Student: I have a nanobody, a single-domain antibody, posed against a bacterial 4Fe-4S ferredoxin-type domain-containing protein. Residues are numbered straight along each chain.
Target sequence: MKRLYYDIEKCMACKTCEIACCVGHSLSKDIMKAIFEEPLSLPRIKVKEKGQKPHPMSCRHCDEPRCVMACMTGCLSKDKKTSLVLIDKNRCVGCWMCVMVCPYAAIRPDQKTKIPVRCDMCKDLDMPQCVKSCPTQAIIWCEEEELAKK
Starting binder: QVQLQESGGGLVAAGGSLRLSCAASGNISKDSMYGWYRQAPGKERELVASIMYDGRTPYADSVKGRFTISRDNAKNTVYLAMASLKPEDTAVYYCAALDLDYDYDYKSYEPLGFYWGQGTQVTVSS

The two are predicted to dock like this:
């Protein structure tokens, strides 16, 4: 599957990727309208700055996802066809176990919806909006084999 | 930045009790979530108890009714009281913290980072 890869040396910590992610997951898909939505669209990619160089981080769609293993209701699952971690929001009970167990701290608890917020690889869009928006191309969307061309 | 130090492990007879402590130091939010994990030889590390930012304390089925997680915010310390210990509870126990802070820009909690302690051995003899 294609995944997101990060070139930390190119990241300027501008957070354009966060904004593009919010807008791409909003109802309106328009920044001027999205800021008035209720609930607000939250970023699923974040620039992490604590303890090291700033770098973007989002859900890795792990091959052995700890969040799926910790989910008591089975609302999170690993899709065999796409290799994405998917959510069935109707099964979620808001226990936040997935937030606790994520080794990348990539899952945000949303108190308003009581549903965890995480990257879905923009599966309902043409491409990841964070990749499209990054001004330095610090976020790469490719197959692992293609990283050898770096 | 954040350091976790476990203590209180040791050798105990089956049916006995132990109390583990985890002292957190460094710049960590008071809204952070904590968990106790364990790893038995040849097995993967598993979450056995956690304390959420809203005070809820979920437990793994294997330890429900026997283990109690708690925290003392004044000391930045998390405890695991373990009772009715079984040989199956023999493992290295790790404290973990998810640094979670309120993000005023998005009016929501943001996980900032995940941290592990060094681990403390608990051995339960038959």
């Amino acid at each position: 599957m294609k995944r997101l890869y990060y070139d930390i040396e190119k990241c300027m910590a501008c957070k354009t990727c966060e904004i593009a992610c919010c807008v791409g997951h909003s109802l309106s898909k328009d920044i001027m309208k999205a800021i008035f939505e209720e609930p607000l669209s939250l970023p699923r990619i974040k620039v992490k700055e604590k303890g090291q160089k700033p770098h973007p981080m989002s859900c890795r769609h792990c091959d052995e996802p700890r969040c799926v293993m910790a989910c008591m209701t089975g609302c999170l699952s690993k899709d065999k066809k796409t290799s994405l971690v998917l959510i069935d929001k109707n099964r979620c009970v808001g226990c936040w176990m997935c937030v606790m167990v994520c080794p990348y701290a990539a899952i945000r608890p949303d108190q308003k919806t009581k549903i965890p917020v995480r990257c879905d690889m923009c599966k309902d869009l043409d491409m990841p909006q964070c990749v499209k928006s990054c001004p330095t191309q610090a976020i790469i969307w490719c197959e692992e084999e293609e990283l050898a061309k770096k | 930045q954040v350091q976790l130090q476990e203590s209180g492990g040791g050798l105990v007879a089956a049916g006995g009790s132990l109390r583990l402590s985890c002292a957190a130091s460094g710049n960590i939010s008071k809204d952070s979530m904590y968990g106790w994990y364990r790893q038995a030889p040849g097995k993967e590390r598993e979450l056995v108890a956690s304390i959420m930012y809203d005070g809820r304390t979920p437990y793994a089925d294997s330890v429900k009714g026997r283990f109690t997680i708690s925290r003392d915010n004044a000391k930045n310390t998390v405890y695991l009281a373990m009772a009715s210990l079984k040989p199956e509870d023999t493992a290295v126990y790790y404290c973990a913290a998810l640094d979670l802070d309120y993000d005023y820009d998005y009016k929501s909690y943001e996980p900032l980072g995940f941290y592990w302690g060094q681990g403390t051995q608990v051995t339960v003899s038959s």
How does the starting design sit?

Tutor: All three CDR loops touch the target, and CDR3 does most of the work. In CDR3, the binder's Leu98 rests against the target's Val99, Met100 and Ala105, while Tyr106 reaches Cys22, Leu42 and Pro43. Asp103 and Glu110 form salt bridges with the target's Lys46, and Asp99 forms one with Lys50. CDR1 and CDR2 cover a greasy patch around the target's Trp96, Met97 and Met100. Both the structures and the outcomes we discuss are computed predictions, judged at the binding interface, not measurements. Whether any design really binds is unknown.

Student: Start with CDR1. Tyr34 only grazes the target's Met100. What does Tyr34 to Trp do?

Tutor: The mutant ranks worse than the starting design, which stays the best design so far. The prediction no longer places the binder with confidence, so new contacts can't be read. Trp is bulkier than Tyr, and perhaps this spot has little room for it.

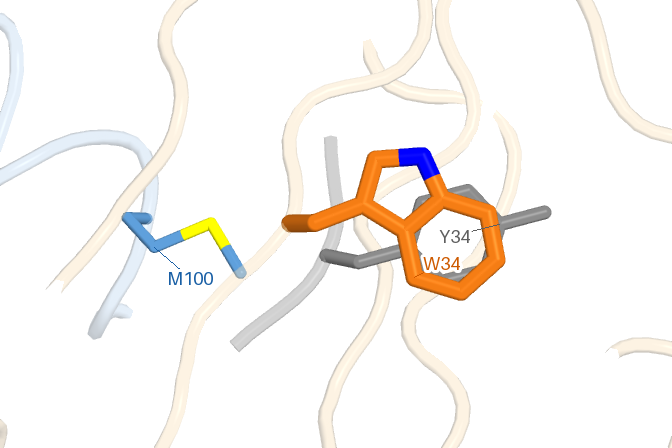
Binder Tyr34 to Trp beside the target's Met100, with the old side chain in gray, the new one in orange and the target's residues in blue. Dashes in these pictures mark polar contacts in a single prediction; the text follows the consensus of the predictions, so the two can differ.

Student: The next mutant has four changes: Tyr34 to Glu in CDR1, Tyr53 to Pro in CDR2, and Pro111 to Arg and Gly113 to Leu in CDR3. Tyr53 hydrogen-bonds to the target's Trp96 and lies against Trp96, Pro109 and Gln111. Pro111 makes a backbone hydrogen bond to Lys48 and touches Ala105 and Arg108. Tyr34 and Gly113 make only slight contact.

Tutor: It underperforms the best design so far in silico, and its pose is too uncertain to interpret. One plausible factor is charge: Arg111 would bring a positive side chain near the target's Lys48 and Arg108. With four changes together, none can be singled out.

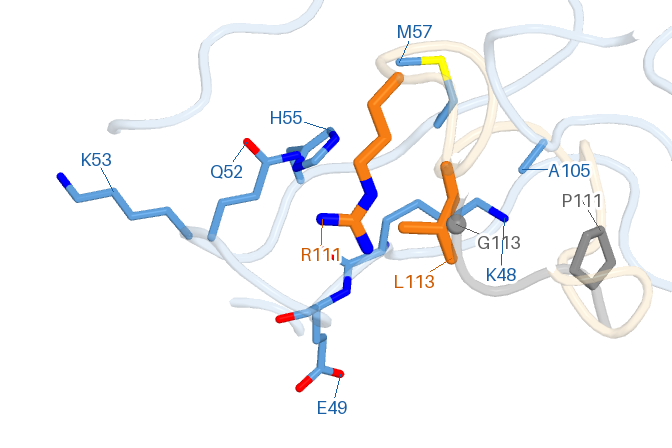
Binder Pro111 to Arg and Gly113 to Leu, laid onto the earlier design's pose, near the target's Lys48, Glu49, Gln52, Lys53, His55, Met57 and Ala105.

Student: Now Met33 to Val in CDR1, Pro58 to Val in CDR2, and Leu98 to Phe and Tyr106 to Lys in CDR3. Met33 touches the target's Met100, Pro58 touches Met97, and Leu98 and Tyr106 hold the contacts you described.

Tutor: Predicted affinity decreases, and the starting design is kept. Again there is no trustworthy placement. Lys106 would put a charge where an aromatic ring meets the target's Leu42 and Pro43, which may be a poor exchange, but the changes aren't tested separately.

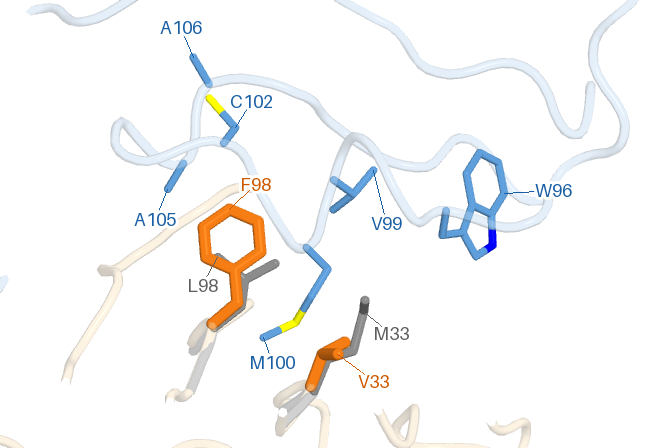
Binder Leu98 to Phe and Met33 to Val, laid onto the earlier design's pose, near the target's Trp96, Val99, Met100, Cys102, Ala105 and Ala106.

Student: What about two neighbors in CDR3, Asp99 to Leu and Leu100 to Val? Asp99 has its salt bridge with the target's Lys50, and Leu100 sits against Pro109.

Tutor: This mutant ranks lower than the best design so far, and the model is unsure where the binder goes. Leu99 has no charge to pair with Lys50, so losing that salt bridge may contribute. The shorter Val100 could matter too.

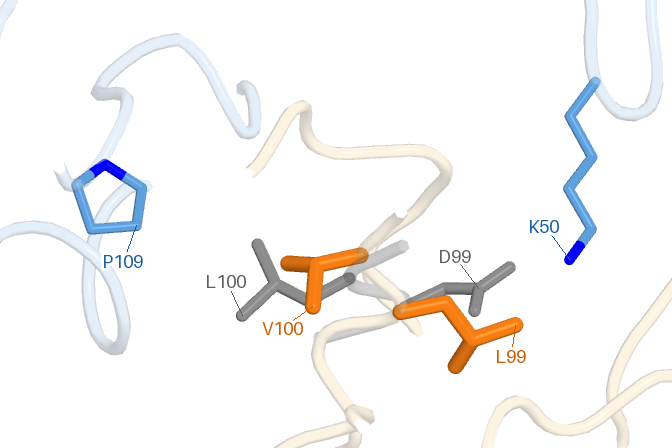
Binder Asp99 to Leu and Leu100 to Val, laid onto the earlier design's pose, near the target's Lys50 and Pro109.

Student: Next, four CDR3 changes: Leu98 to Phe, Asp103 to Ser, Tyr106 to Trp and Tyr109 to Ile. Asp103 pairs with the target's Lys46. Tyr109 makes a backbone hydrogen bond to Arg108 and touches Gln111.

Tutor: It ranks worse, so the starting design still leads. The predicted pose is not reliable enough to show what replaces the old contacts. Ser103 cannot form a salt bridge with Lys46, which is one possible cost among four changes.

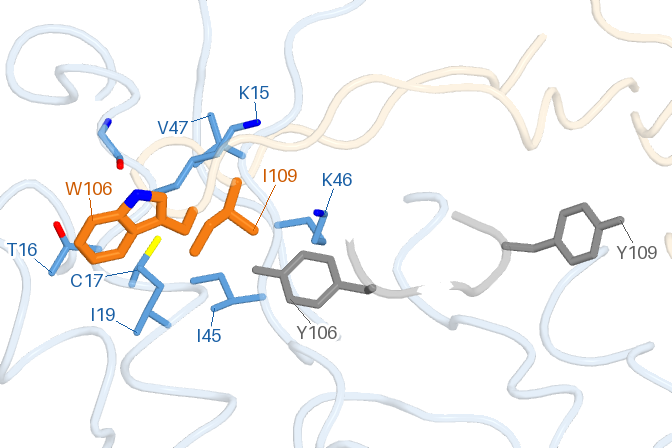
Binder Tyr106 to Trp and Tyr109 to Ile, laid onto the earlier design's pose, near the target's Cys14, Lys15, Thr16, Cys17, Ile19, Ile45, Lys46 and Val47.

Student: Back to CDR2, with a single change: Tyr53 to Ser. The Tyr has that hydrogen bond to the target's Trp96 and touches Trp96, Pro109 and Gln111.

Tutor: The mutant outperforms the starting design in silico and becomes the best design so far. Ser53 makes no lasting contact itself. Binder Met33 now also reaches Trp96, while Asn27 loses its backbone hydrogen bond to the target's Lys50. That tally doesn't explain the gain. It does show that a residue with many contacts isn't always one the prediction needs.

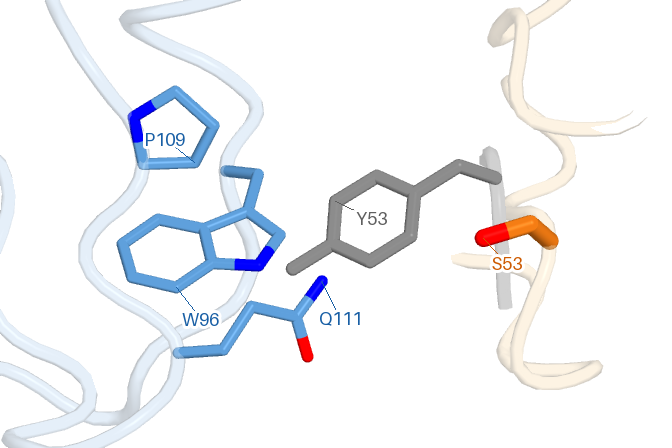
Binder Tyr53 to Ser near the target's Trp96, Pro109 and Gln111.

Student: With Ser53 in place, try Gly35 to Gln in CDR1 and Tyr59 to Arg in CDR2. Gly35 brushes the target's Met100, and Tyr59 brushes Met97.

Tutor: Predicted affinity decreases by a large margin, so the Ser53 design is kept. The binder loses its confident placement. Both new side chains are polar and face a greasy patch, and Gln35 is far larger than Gly, so either could be to blame.

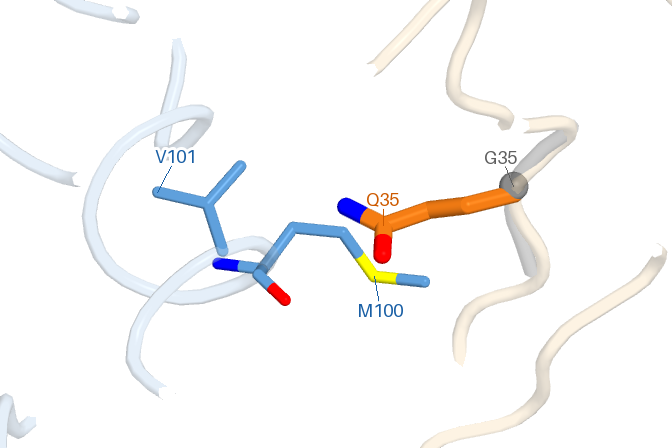
Binder Gly35 to Gln, laid onto the earlier design's pose, near the target's Met100 and Val101.

Student: Now Ser50 to Ile and Tyr59 to Trp in CDR2, with Glu110 to Tyr and Leu112 to Gly in CDR3. Ser50 has no steady contact, Tyr59 brushes Met97, Glu110 pairs with and lies against Lys46, and Leu112 grazes Ala105.

Tutor: This one ranks higher, and all four changes are carried forward. Ile50 now rests against the target's Met97 and Met100, and Tyr110 lies across Lys46 and Arg108. Trp59 lightly touches Met72 and Met97, while Gly112 has no steady contact. A greasy Ile facing two Met residues is a likely contributor, though the changes arrive together.

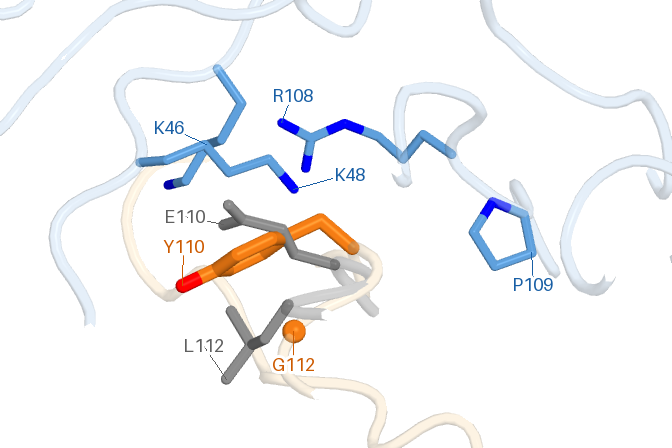
Binder Glu110 to Tyr and Leu112 to Gly near the target's Lys46, Lys48, Arg108 and Pro109.

Student: At the end of CDR3, consider Gly113 to Asp and Phe114 to Met. Gly113 has no steady contact, and Phe114 sits against the target's Met100.

Tutor: The mutant ranks better and is the new best design so far. Met114 keeps the contact with Met100, Asp113 touches nothing steadily, and Tyr110 now reaches Lys48 as well. Met is also greasy, which fits the contact being kept, but the contacts don't show which change brings the gain.

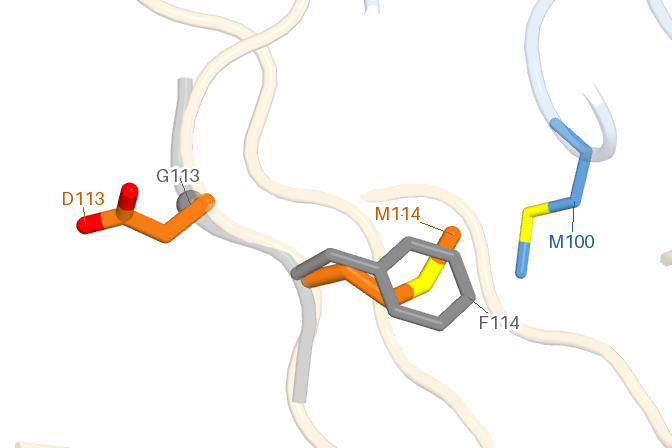
Binder Phe114 to Met and Gly113 to Asp near the target's Met100.

Student: Then Asp54 to Ser in CDR2 and Gly112 to Tyr in CDR3. Asp54 lightly touches the target's Lys114, and Gly112 grazes Ala105.

Tutor: It underperforms in silico, so both changes are dropped. Yet Tyr112 gains contacts: it lies against Lys48, makes a backbone hydrogen bond to it, and its side chain bonds to the backbone of Glu49. Ser54 touches nothing steadily. Losing a negative charge near Lys114 may cost something, but the added contacts clearly don't predict the ranking here.

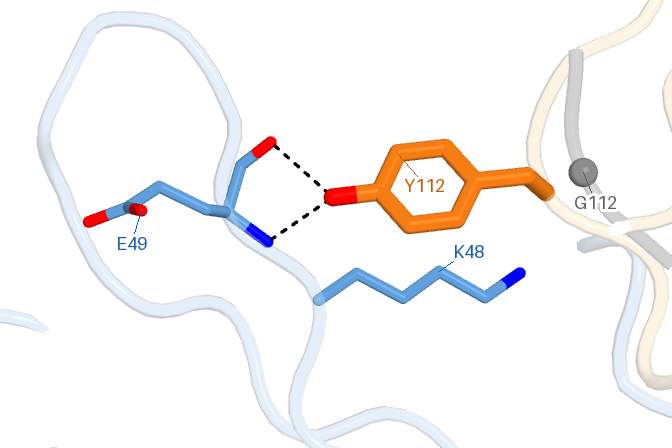
Binder Gly112 to Tyr near the target's Lys48 and Glu49.

Student: A single change in CDR3: Leu98 to Ser. Leu98 now rests against the target's Val99 and Met100.

Tutor: Predicted affinity decreases, and Leu98 stays. Ser98 still touches Met100 but not Val99, although binder Pro111 picks up Val99. Because this change stands alone, the drop belongs to it. Ser is smaller and more polar, so it probably suits this greasy spot less well.

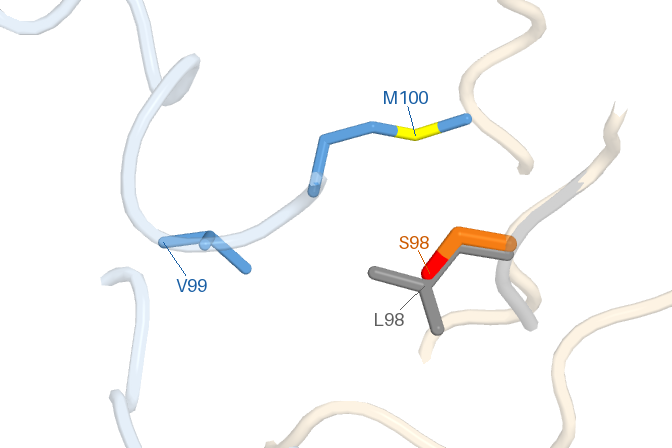
Binder Leu98 to Ser near the target's Val99 and Met100.

Student: What if Leu98 becomes Ala, together with Arg56 to Glu in CDR2? The Arg56 side chain hydrogen-bonds to the backbone of the target's Val93 and Gly94, with its charge close to that of Lys114.

Tutor: The mutant ranks far lower, and the best design so far is unchanged. The whole pose shifts. Ala98 has no steady contact, and Glu56 barely meets Pro109. Elsewhere, Tyr37 loses its hydrogen bond to the backbone of Met100, Leu47 loses Val101 and Pro58 loses Met97. Ala is too short to fill Leu's place, a likely part of the loss, but Glu56 may share it.

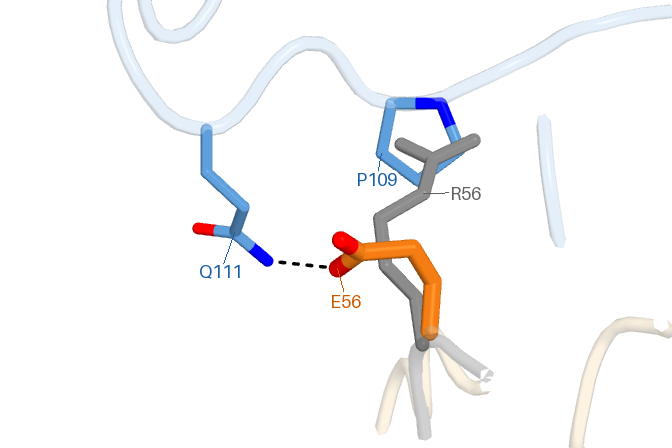
Binder Arg56 to Glu, with the old binder laid onto the new pose, near the target's Pro109 and Gln111.

Student: Next, Ile50 to Ser and Met52 to Phe, both in CDR2. Ile50 touches the target's Trp96, Met97 and Met100, and Met52 touches Cys95 and Trp96.

Tutor: This mutant ranks worse, so Ile50 and Met52 remain. Ser50 only skims Cys95 and Met97. Phe52 keeps Trp96 and adds Gln111, but gives up Cys95. The small, polar Ser probably offers less to the greasy patch, though Phe52 may matter too.

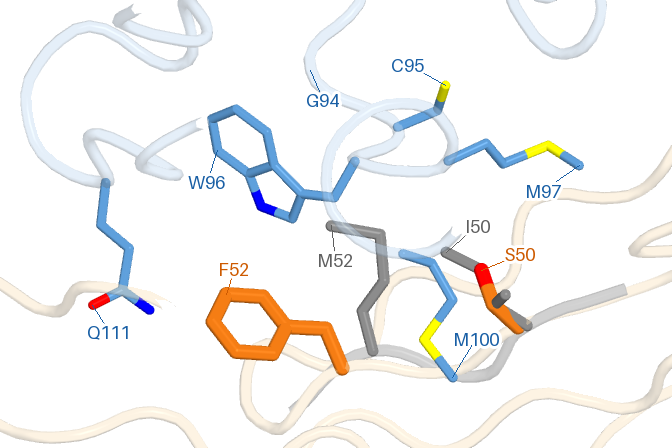
Binder Ile50 to Ser and Met52 to Phe near the target's Gly94, Cys95, Trp96, Met97, Met100 and Gln111.

Student: Now Met33 to Tyr and Gly35 to Phe in CDR1, with Tyr106 to Ile and Pro111 to Thr in CDR3. Met33 touches the target's Trp96 and Met100, and Gly35 brushes Met100. Tyr106 touches Cys22, Leu40 and Pro43. Pro111 has its backbone hydrogen bond to Lys48 and touches Ala105 and Ile107.

Tutor: It ranks much worse, and none of it is kept. The model can't settle on a pose. Phe35 is much bulkier than Gly, so crowding against Met100 is a reasonable suspicion, but four changes leave the blame shared.

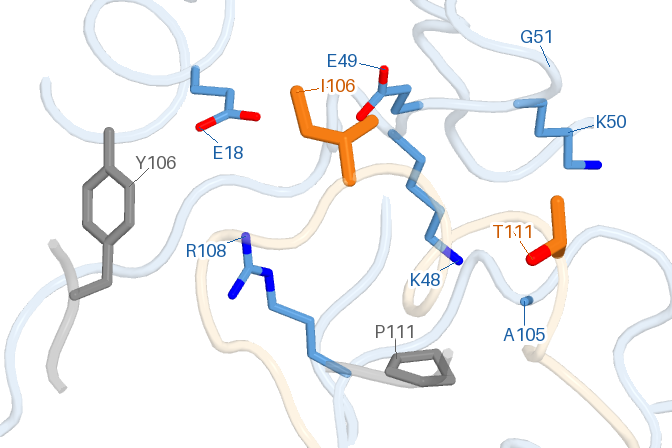
Binder Tyr106 to Ile and Pro111 to Thr, laid onto the earlier design's pose, near the target's Glu18, Lys48, Glu49, Lys50, Gly51, Ala105 and Arg108.

Student: And Tyr34 to Asp in CDR1 with Arg56 to Val in CDR2? Tyr34 still only grazes Met100, and Arg56 has its bonds to the backbone of Val93 and Gly94.

Tutor: Predicted affinity is essentially unchanged, so the best design so far stays as it is. Asp34 grazes Met100 just as Tyr does, and Val56 has no steady contact. Binder Leu100 also loses Pro109, and Tyr109 loses Gln111. Val removes the hydrogen bonds but also the like charge near Lys114, so the two effects may offset each other.

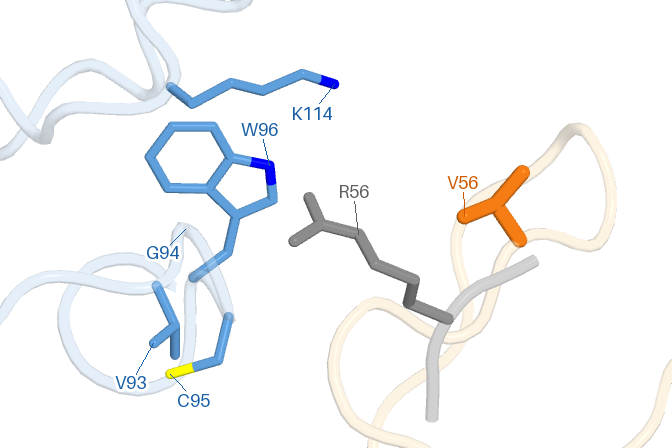
Binder Arg56 to Val near the target's Val93, Gly94, Cys95, Trp96 and Lys114.

Student: So which design comes out on top overall?

Tutor: The one carrying Ser53, Ile50, Trp59, Tyr110, Gly112, Asp113 and Met114. It ranks far better than the start, with a confidently predicted interface.
Final binder: QVQLQESGGGLVAAGGSLRLSCAASGNISKDSMYGWYRQAPGKERELVAIIMSDGRTPWADSVKGRFTISRDNAKNTVYLAMASLKPEDTAVYYCAALDLDYDYDYKSYYPGDMYWGQGTQVTVSS

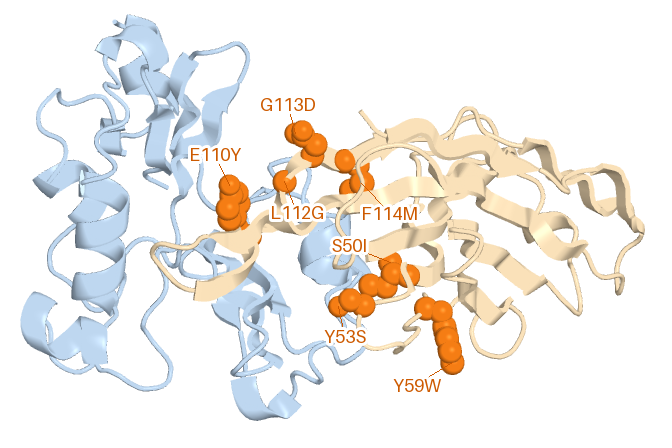
The whole final complex, with the target in pale blue, the binder in pale orange and the side chains that differ from the start as orange spheres.

Student: What does this target want from a binder?

Tutor: The predictions favor greasy side chains over the target's Trp96, Met97, Val99 and Met100: Met33, Ile50, Met52, Pro58, Leu98 and Met114 in the binder. Leu98 has the clearest case, since Ser alone ranks worse there, and Ala and Phe do no better in combinations. Keep Gly35 small, because both mutants with a larger residue there rank far worse, though always alongside other changes.

Around the target's Lys46, Lys48 and Arg108, the favored pieces are a negative Asp103, an aromatic Tyr110 and Pro111. Tyr106 suits the pocket of Cys22, Leu40 and Pro43; Lys, Trp and Ile all rank worse there, but never alone. Position 53 favors a small Ser over Tyr. Arg56 looks replaceable by Val, while Glu appears only in a mutant that fares badly.

Avoid polar residues in the greasy patch and extra bulk at tight spots, and don't choose by contact count: Ser53 loses contacts and ranks better, while the mutant with Tyr112 gains them and ranks worse.